# Side-chain choices in a minibinder against a DUF3124 protein

The target, a DUF3124 domain-containing protein from Deinococcus sonorensis: MPTPLQPADLSAQTLLAAPTRITVDAQPLEARASAWYGTAQGNPNPFIVSVRVQTLDGAPLPAGTQLVTAYLVRGTQASQGRFVLEQNRGPQAAMQEWVSRTRADRTAFPNGAQLQVVALLNTSQGRQLLRVSPDVTVTTPN

The starting minibinder, 82 residues long: MKVLFYIDDKAWRVNDKLHQIKYNAIDDVEYDFGALKGVSVESEGDKVVLIFDIEEEAVDYLKKVGEELKKESPSTKMVIES

Predicted structure:
Amino acid sequence: MPTPLQPADLSAQTLLAAPTRITVDAQPLEARASAWYGTAQGNPNPFIVSVRVQTLDGAPLPAGTQLVTAYLVRGTQASQGRFVLEQNRGPQAAMQEWVSRTRADRTAFPNGAQLQVVALLNTSQGRQLLRVSPDVTVTTPN
Amino acid sequence: MKVLFYIDDKAWRVNDKLHQIKYNAIDDVEYDFGALKGVSVESEGDKVVLIFDIEEEAVDYLKKVGEELKKESPSTKMVIES
Repeated sequence: MPTPLQPADLSAQTLLAAPTRITVDAQPLEARASAWYGTAQGNPNPFIVSVRVQTLDGAPLPAGTQLVTAYLVRGTQASQGRFVLEQNRGPQAAMQEWVSRTRADRTAFPNGAQLQVVALLNTSQGRQLLRVSPDVTVTTPN
Repeated sequence: MKVLFYIDDKAWRVNDKLHQIKYNAIDDVEYDFGALKGVSVESEGDKVVLIFDIEEEAVDYLKKVGEELKKESPSTKMVIES
């Protein structure tokens, strides 16, 4: 049975103030995300979140850029999940992607809900928050 | 065997649904077909290559995944390697 998202260790107010761009080793970074409910018959109902960090211009991500966690904000409530790196094969990759699969909670995250997603990154310049842009809508499969 | 999807890198960077299609396909192949051996992502020129390492019974399903990817990124190309 998948675990639920955990309460965030940062306030919604702090998370919502995070920048939507940061600069690491002279490279501007942005993040995108997706959130949806899985539909596989053998594993129904996980809440799935994908977080992707990328350079604006397609240059390789700075070395040492790693996701520590990501936060989901809805209203004044903030949650955090455990994200697993999907391995990109190119050493020159301009994007890395991490995925969380958690227990569905359609009261907290109903279909169509808008979420703010904020990545916490380790970088060569320290630990930094990067807010996903645009905001994420929880999608349903058709 | 391997099924490869060549997707325009620009689309991959800005079309969030492409990533959803990928992860739904991973879960369907793993949990509904029991046929997933691995998935990887590589860069090749101006393309991203999604590589599904699978048992043969998931091939027809992955053809359907290819059509969904093409709806979002029409230049997407599917290659099947036995």

The site covered several target strands and their neighboring loops, mixing charged residues such as Arg32, Arg52 and Glu97 with the hydrophobic Trp36, Met95 and Val99. The binder met it mainly through its second helix, with further contacts from its first helix and second strand.

All structures and outcomes here came from computation, not from measurements of binding. Each round made substitutions in the best design so far, called the reference, and was judged against it.

## The two helices against the target's strands

In round 1, with H19F+Q20E in place, the binder was predicted to outbind the starting design. In its second helix, His19 had rested against target Arg52, Met95 and Glu97 and hydrogen-bonded to Glu97. Phe19 gave up that bond but kept the same neighbors, while Glu20, like Gln20, lay against target Trp36 and bonded to Thr139. A nonpolar ring may have better suited the methionine and the aliphatic stems around it, though neither substitution was tested alone. Both were carried forward.

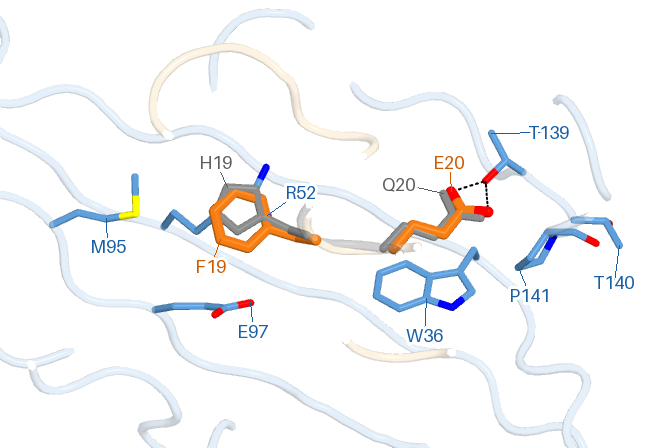
H19F+Q20E near target Trp36, Arg52, Met95, Glu97 and Thr139, with old side chains gray, new ones orange and target residues blue. The close-ups each come from a single predicted structure, whose polar contacts are dashed; only those that persist from model to model count as bonds in the text.

Binding-wise, round 2's R13E+E20R variant was predicted to be severely impaired. Binder Arg13, in the first helix, had leaned on target Gln54 and hydrogen-bonded to the backbone of Thr55 and Leu56. Glutamate cannot donate such bonds, and position 20 reversed its charge too. The variant could not be placed reliably on the target, so the cause stayed open.

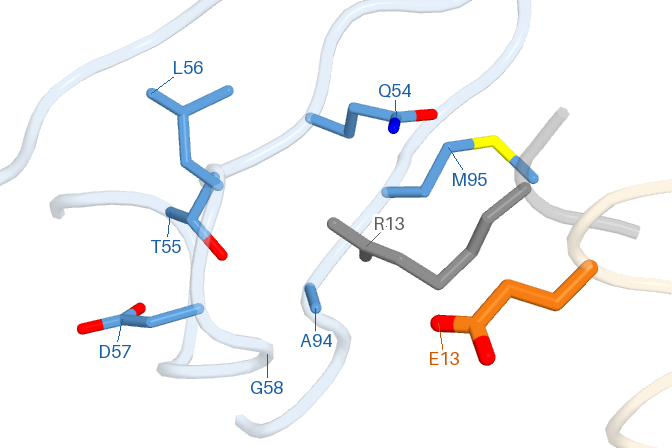
R13E beside target Gln54, Thr55 and Leu56.

Round 3 introduced D9M+K22E, and what came back was a steep decline in predicted binding. Binder Asp9 had no stable target partner, whereas Lys22 had formed a salt bridge with target Glu97. Repulsion between two carboxylates was a plausible cause, but there was no trustworthy bound structure in which to check it.

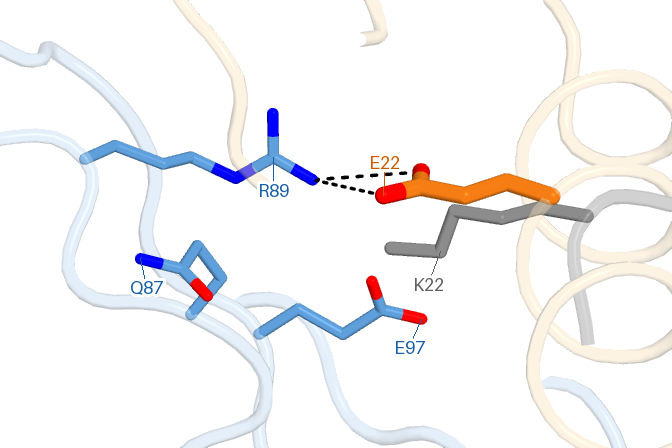
K22E with target Gln87, Arg89 and Glu97.

Applied to the reference in round 4, D16L+F19Y strongly disfavored modelled binding. Binder Asp16 had formed salt bridges with target Arg32 and Arg52, along with a backbone hydrogen bond to Ser34. Leucine offered those arginines no countercharge, while tyrosine added a hydroxyl to the binder's ring at 19. Either could have hurt, and the new contacts were too uncertain to interpret.

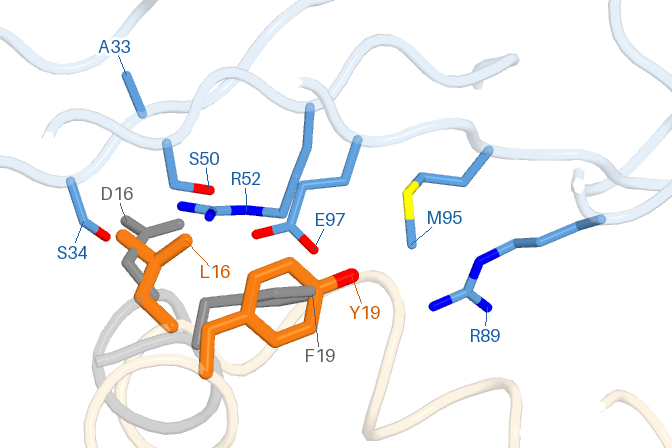
D16L+F19Y among target Ser34, Arg52, Met95 and Glu97.

With D16Y+D27S in place for round 5, the binder was predicted to fall far short of the reference. Two acids were gone: binder Asp16, and Asp27, which had paired with target Arg101. No dependable placement emerged. Losing salt bridges at two separate points along the helix seemed a likely reason, although their shares could not be separated.

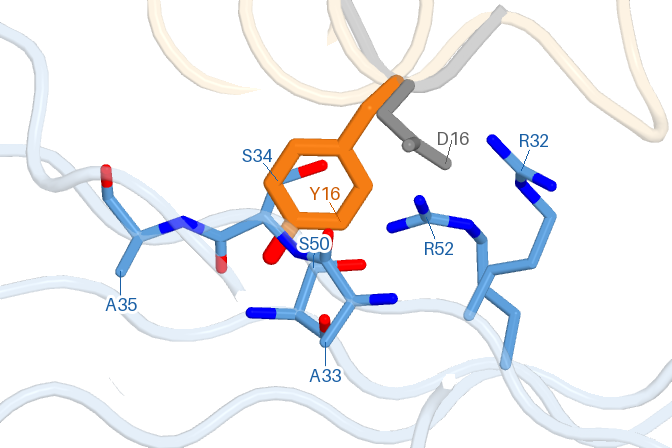
D16Y, laid onto the earlier design's pose, near target Arg32, Ser34 and Arg52.

In round 6, the R13F variant was impaired in computed binding. Binder Phe13 kept the backbone hydrogen bond and packing with target Gln54 and also reached Ala94 and Met95, but the bonds to the Thr55 and Leu56 backbone disappeared. As a lone substitution, it suggested that extra hydrophobic contact did not repay the loss of arginine's hydrogen-bond donors.

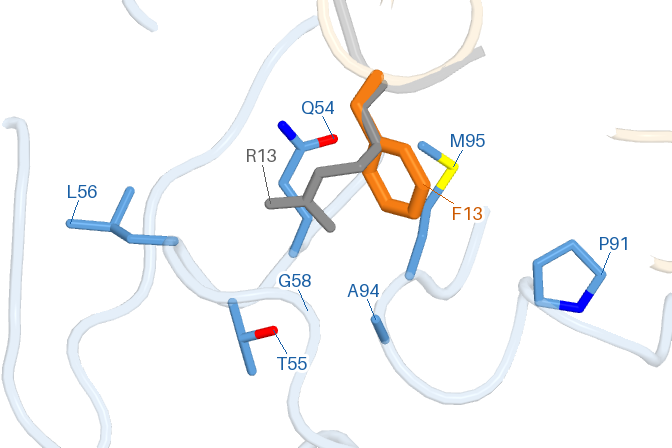
R13F among target Gln54, Thr55, Leu56, Ala94 and Met95.

## Around target Trp36, Arg89 and Glu97

Introducing E20L+K22S in round 7 brought a large drop in predicted binding. Binder Leu20 still touched target Trp36 and added Pro141, but lost the hydrogen bond to Thr139. Binder Ser22, short and uncharged, found no lasting partner where lysine had paired with target Glu97. Two polar links vanished together, and either might have mattered.

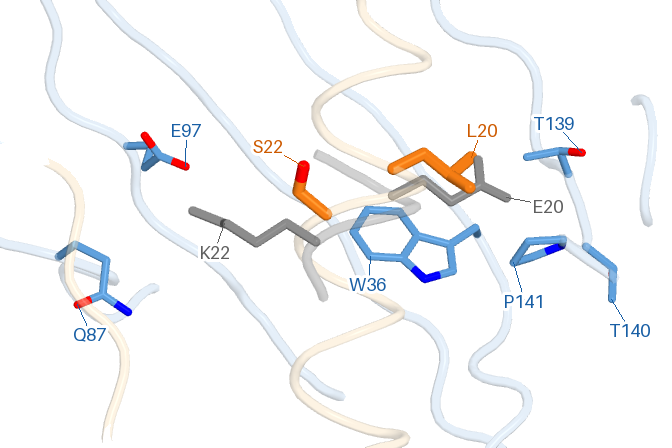
E20L+K22S with target Trp36, Glu97, Thr139 and Pro141.

Applied in round 8, D9I+N24I was roughly neutral for modelled binding and was not kept. Binder Ile9 only grazed target Gln92, from a position that had lacked a steady contact. At binder position 24, asparagine's hydrogen bond to target Trp36 gave way to isoleucine resting on Pro141. That bond was perhaps worth little, or the new packing offset its loss.

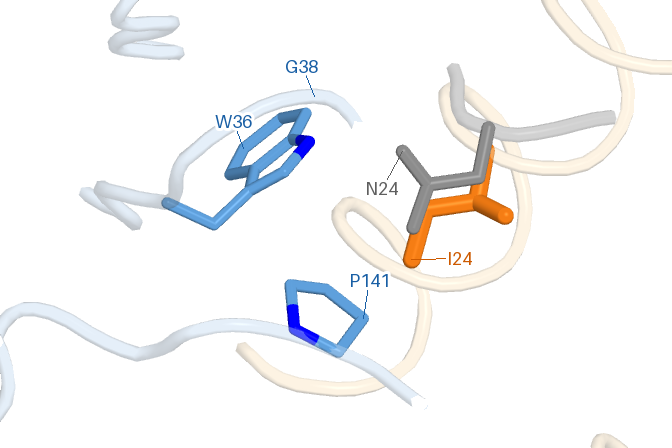
N24I near target Trp36, Gly38 and Pro141.

With V48A in place in round 9, the binder was predicted to roughly match the reference, which stayed as it was. Val48, on the binder's third strand, had just brushed target Arg89, and alanine made no consistent contact. Elsewhere, binder Lys22 came near the like-charged Arg89, and binder Tyr23 lost a hydrogen bond to target Glu97, with no evident net cost.

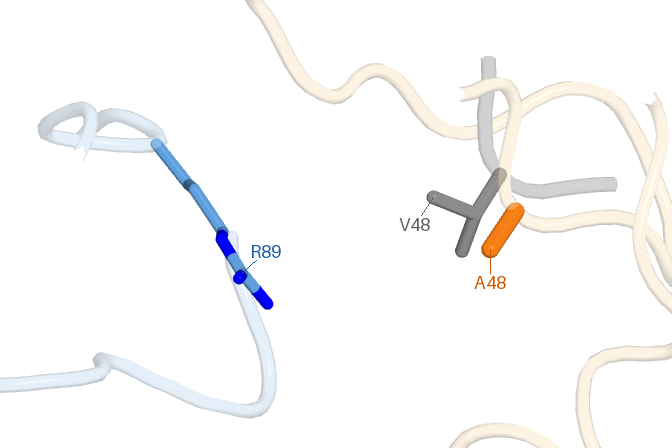
V48A beside target Arg89.

For predicted binding, round 10's F19Q+E20A variant was badly impaired. Glutamine removed the binder's ring from target Arg52, Met95 and Glu97, and alanine had no side-chain group to bond with target Thr139. Stripping adjacent contacts probably undermined the helix's fit, but the complex was too uncertain to show how.

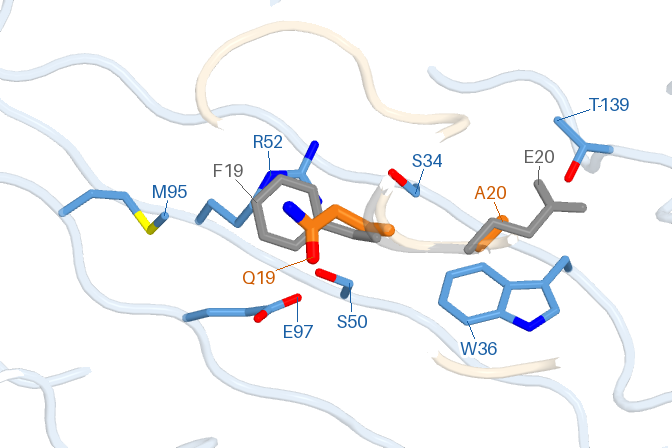
F19Q+E20A with target Trp36, Arg52, Met95, Glu97 and Thr139.

Round 11 introduced F19Y+K22Y, and the result was a decline in computed binding. Binder Tyr19 stayed against target Arg52 and Glu97 but left Met95, and binder Tyr22 offered nothing steady in place of the salt bridge. The first helix also lost contacts, from Trp12 to target Met95 and from Arg13 to target Leu56. A new backbone hydrogen bond between binder Val41 and target Gln87 apparently could not compensate.

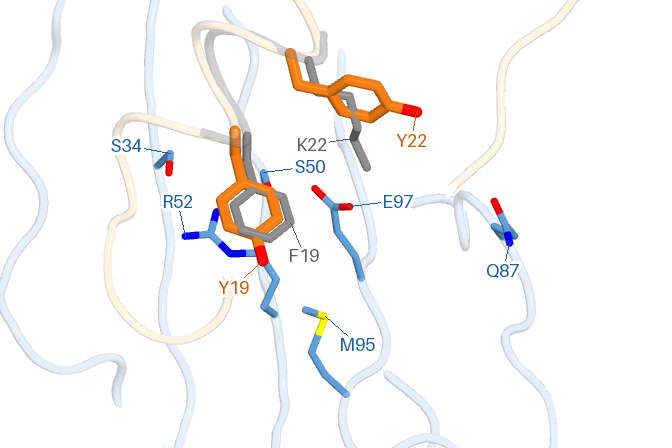
F19Y+K22Y near target Arg52, Gln87, Met95 and Glu97.

## The target's flanking loops

Applied to the reference in round 12, E20L+D32I heavily disfavored predicted binding. Binder Leu20 again exchanged the bond to target Thr139 for contact with Pro141. Binder Asp32 had sat against target Ala40 and Gln41 and bonded to the backbone of Gln41 and Gly42, whereas Ile32 did not engage that loop. Binder Tyr31 also shifted from target Gly42 to Ala40, and binder Val41 came off target Arg89. A carboxylate can accept bonds from exposed backbone amides as isoleucine cannot, which may explain part of the loss.

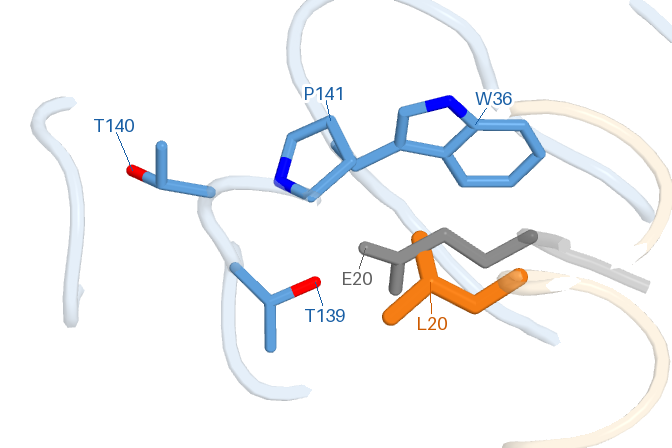
E20L beside target Trp36, Thr139 and Pro141.

With R13S in place in round 13, the binder was expected to underperform the reference. Binder Ser13 retained only the backbone hydrogen bond to target Gln54. The packing there and the bonds to Thr55 and Leu56 were lost, suggesting that polarity without arginine's reach was insufficient.

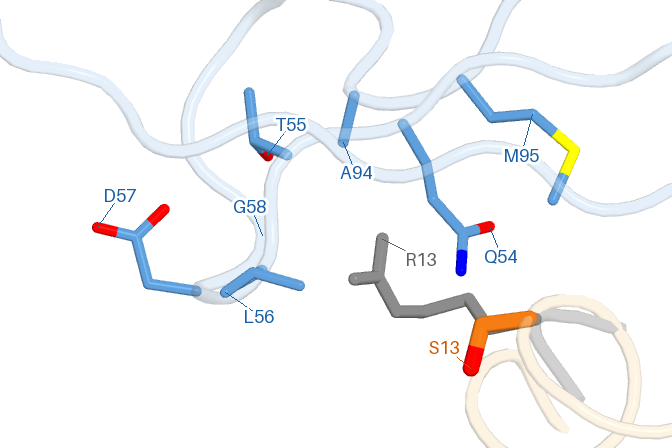
R13S near target Gln54, Thr55 and Leu56.

Binding-wise, the R13L variant of round 14 was also impaired in the prediction. Binder Leu13 likewise held only the backbone bond to target Gln54, and binder Val41 lost contact with target Arg89. Aromatic, small polar and aliphatic replacements had now each fallen short alone. All lacked the bonds to target Thr55 and Leu56, the simplest shared explanation.

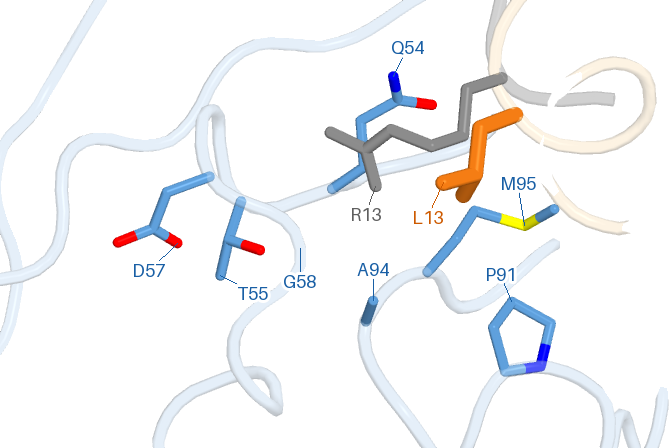
R13L with target Gln54, Thr55, Ala94 and Met95.

Introducing E20Q+D28I in round 15 gave no real shift in predicted binding, so the reference stood. Binder Gln20 preserved the contacts with target Trp36 and Thr139 and added Pro141, while binder Ile28 settled against target Ala40, which Asp28 had only skimmed. Binder Asn24 switched its hydrogen bonding from target Trp36 to Thr39, and binder Tyr23 lost its bond to target Glu97. The tolerated return to glutamine hinted that Phe19 mattered more in round 1, although D28I could have masked a cost.

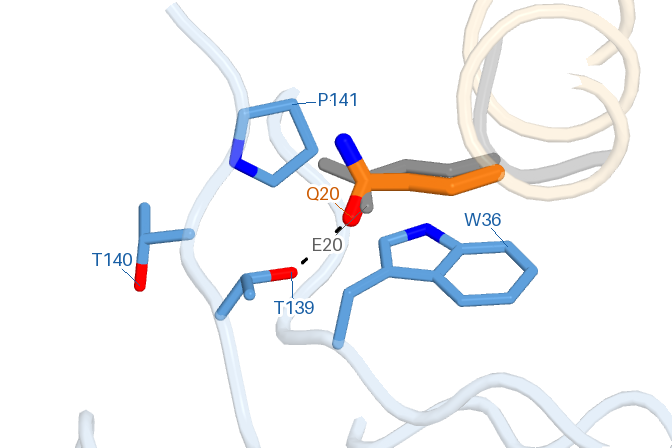
E20Q beside target Trp36, Thr139 and Pro141.

Applied in round 16, R13I+E20R sharply disfavored computed binding. Binder Ile13 lost arginine's hydrogen bonds and made only glancing contact with target Arg32 and Gln54. Binder Arg20 stayed on target Trp36 without bonding to Thr139. The disturbance seemed to spread, as binder Trp12 left target Met95 and binder Asp16 lost its salt bridge to target Arg32 and its backbone bond to Ser34.

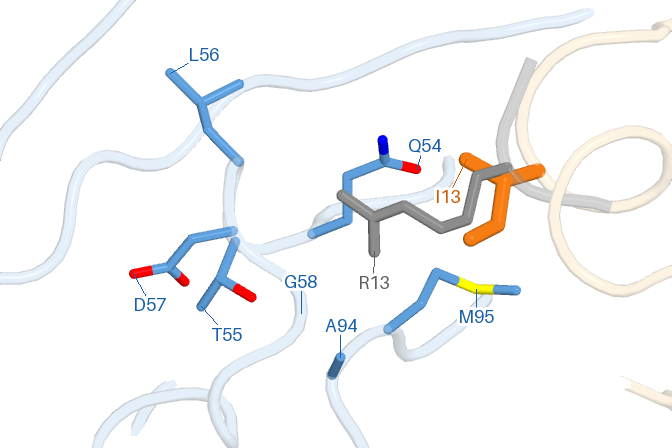
R13I near target Gln54, Thr55 and Leu56.

## The second helix over the target's charged patches

With Y23H in place in round 17, the binder was predicted to outbind the reference, and the substitution was carried forward. Binder His23 did what Tyr23 had done, nestling among target Trp36, Glu86, Glu97 and Val99 and hydrogen-bonding to Glu97. The only addition was binder Val39 meeting target Gln87. The smaller ring may have let the surfaces settle together, but the contacts did not clearly explain the gain.

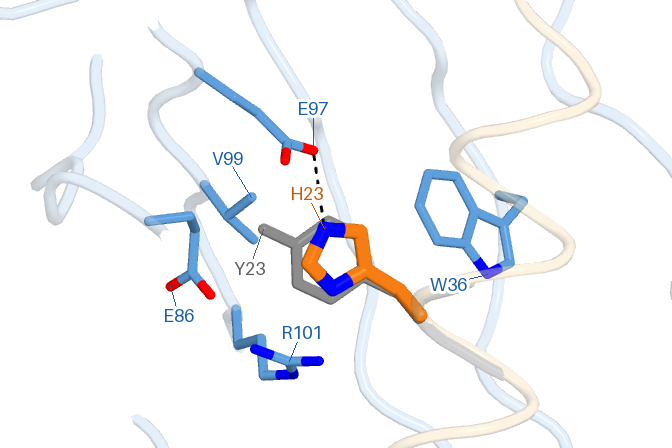
Y23H among target Trp36, Glu86, Glu97 and Val99.

In round 18, the D16E+K17I variant was impaired in predicted binding relative to this new reference. Binder position 17 had no stable target contact before or after. Binder Glu16 kept the salt bridges to target Arg32 and Arg52 but lost the backbone bond to Ser34. Binder Arg13 also lost its bond to target Leu56, and binder Lys22 and Val39 lost their links to target Gln87. Glutamate's extra methylene may have displaced the helix, though an effect of K17I could not be excluded.

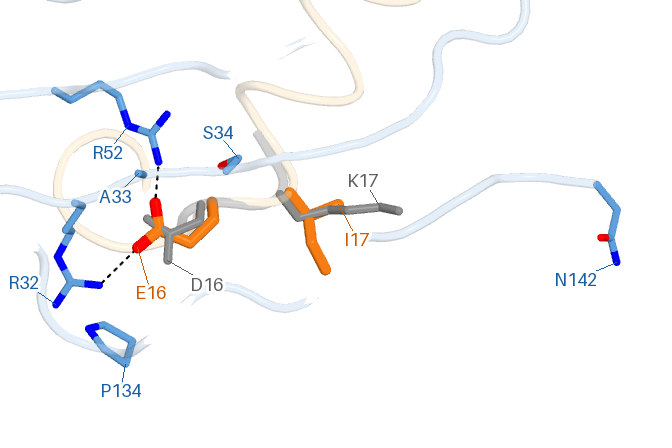
D16E+K17I with target Arg32, Ser34 and Arg52.

## The interface as a whole

The best design carried H19F+Q20E+Y23H and was predicted to bind far better than the start.

Its sequence: MKVLFYIDDKAWRVNDKLFEIKHNAIDDVEYDFGALKGVSVESEGDKVVLIFDIEEEAVDYLKKVGEELKKESPSTKMVIES

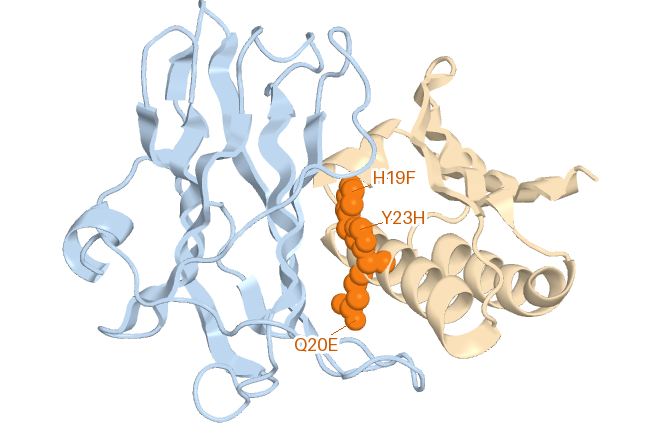
The final complex, with the target pale blue, the binder pale orange and the side chains changed by H19F+Q20E+Y23H as orange spheres.

The predictions favored a binder with compact rings at the center of the interface and well-placed polar groups around them. The preferred rings were Phe19, over target Arg52, Met95 and Glu97, and His23, among target Trp36, Glu97 and Val99. The best-supported polar anchor was binder Arg13, long enough to donate hydrogen bonds to the backbone of target Thr55 and Leu56.

Paired substitutions gave less direct support to the rest. They favored a short acid at binder position 16 for target Arg32 and Arg52, glutamate or glutamine at 20 for target Thr139, lysine at 22 for target Glu97, and aspartates at 27 and 32 for target Arg101 and the Gln41–Gly42 backbone, respectively. Binder positions 9, 24, 28 and 48 each changed in a variant with about the same predicted binding.

The changes to avoid, on these predictions, were reversing or removing paired charges, putting glutamine or tyrosine at binder position 19, and trading the polar anchors for hydrophobic side chains, even where those made new contacts.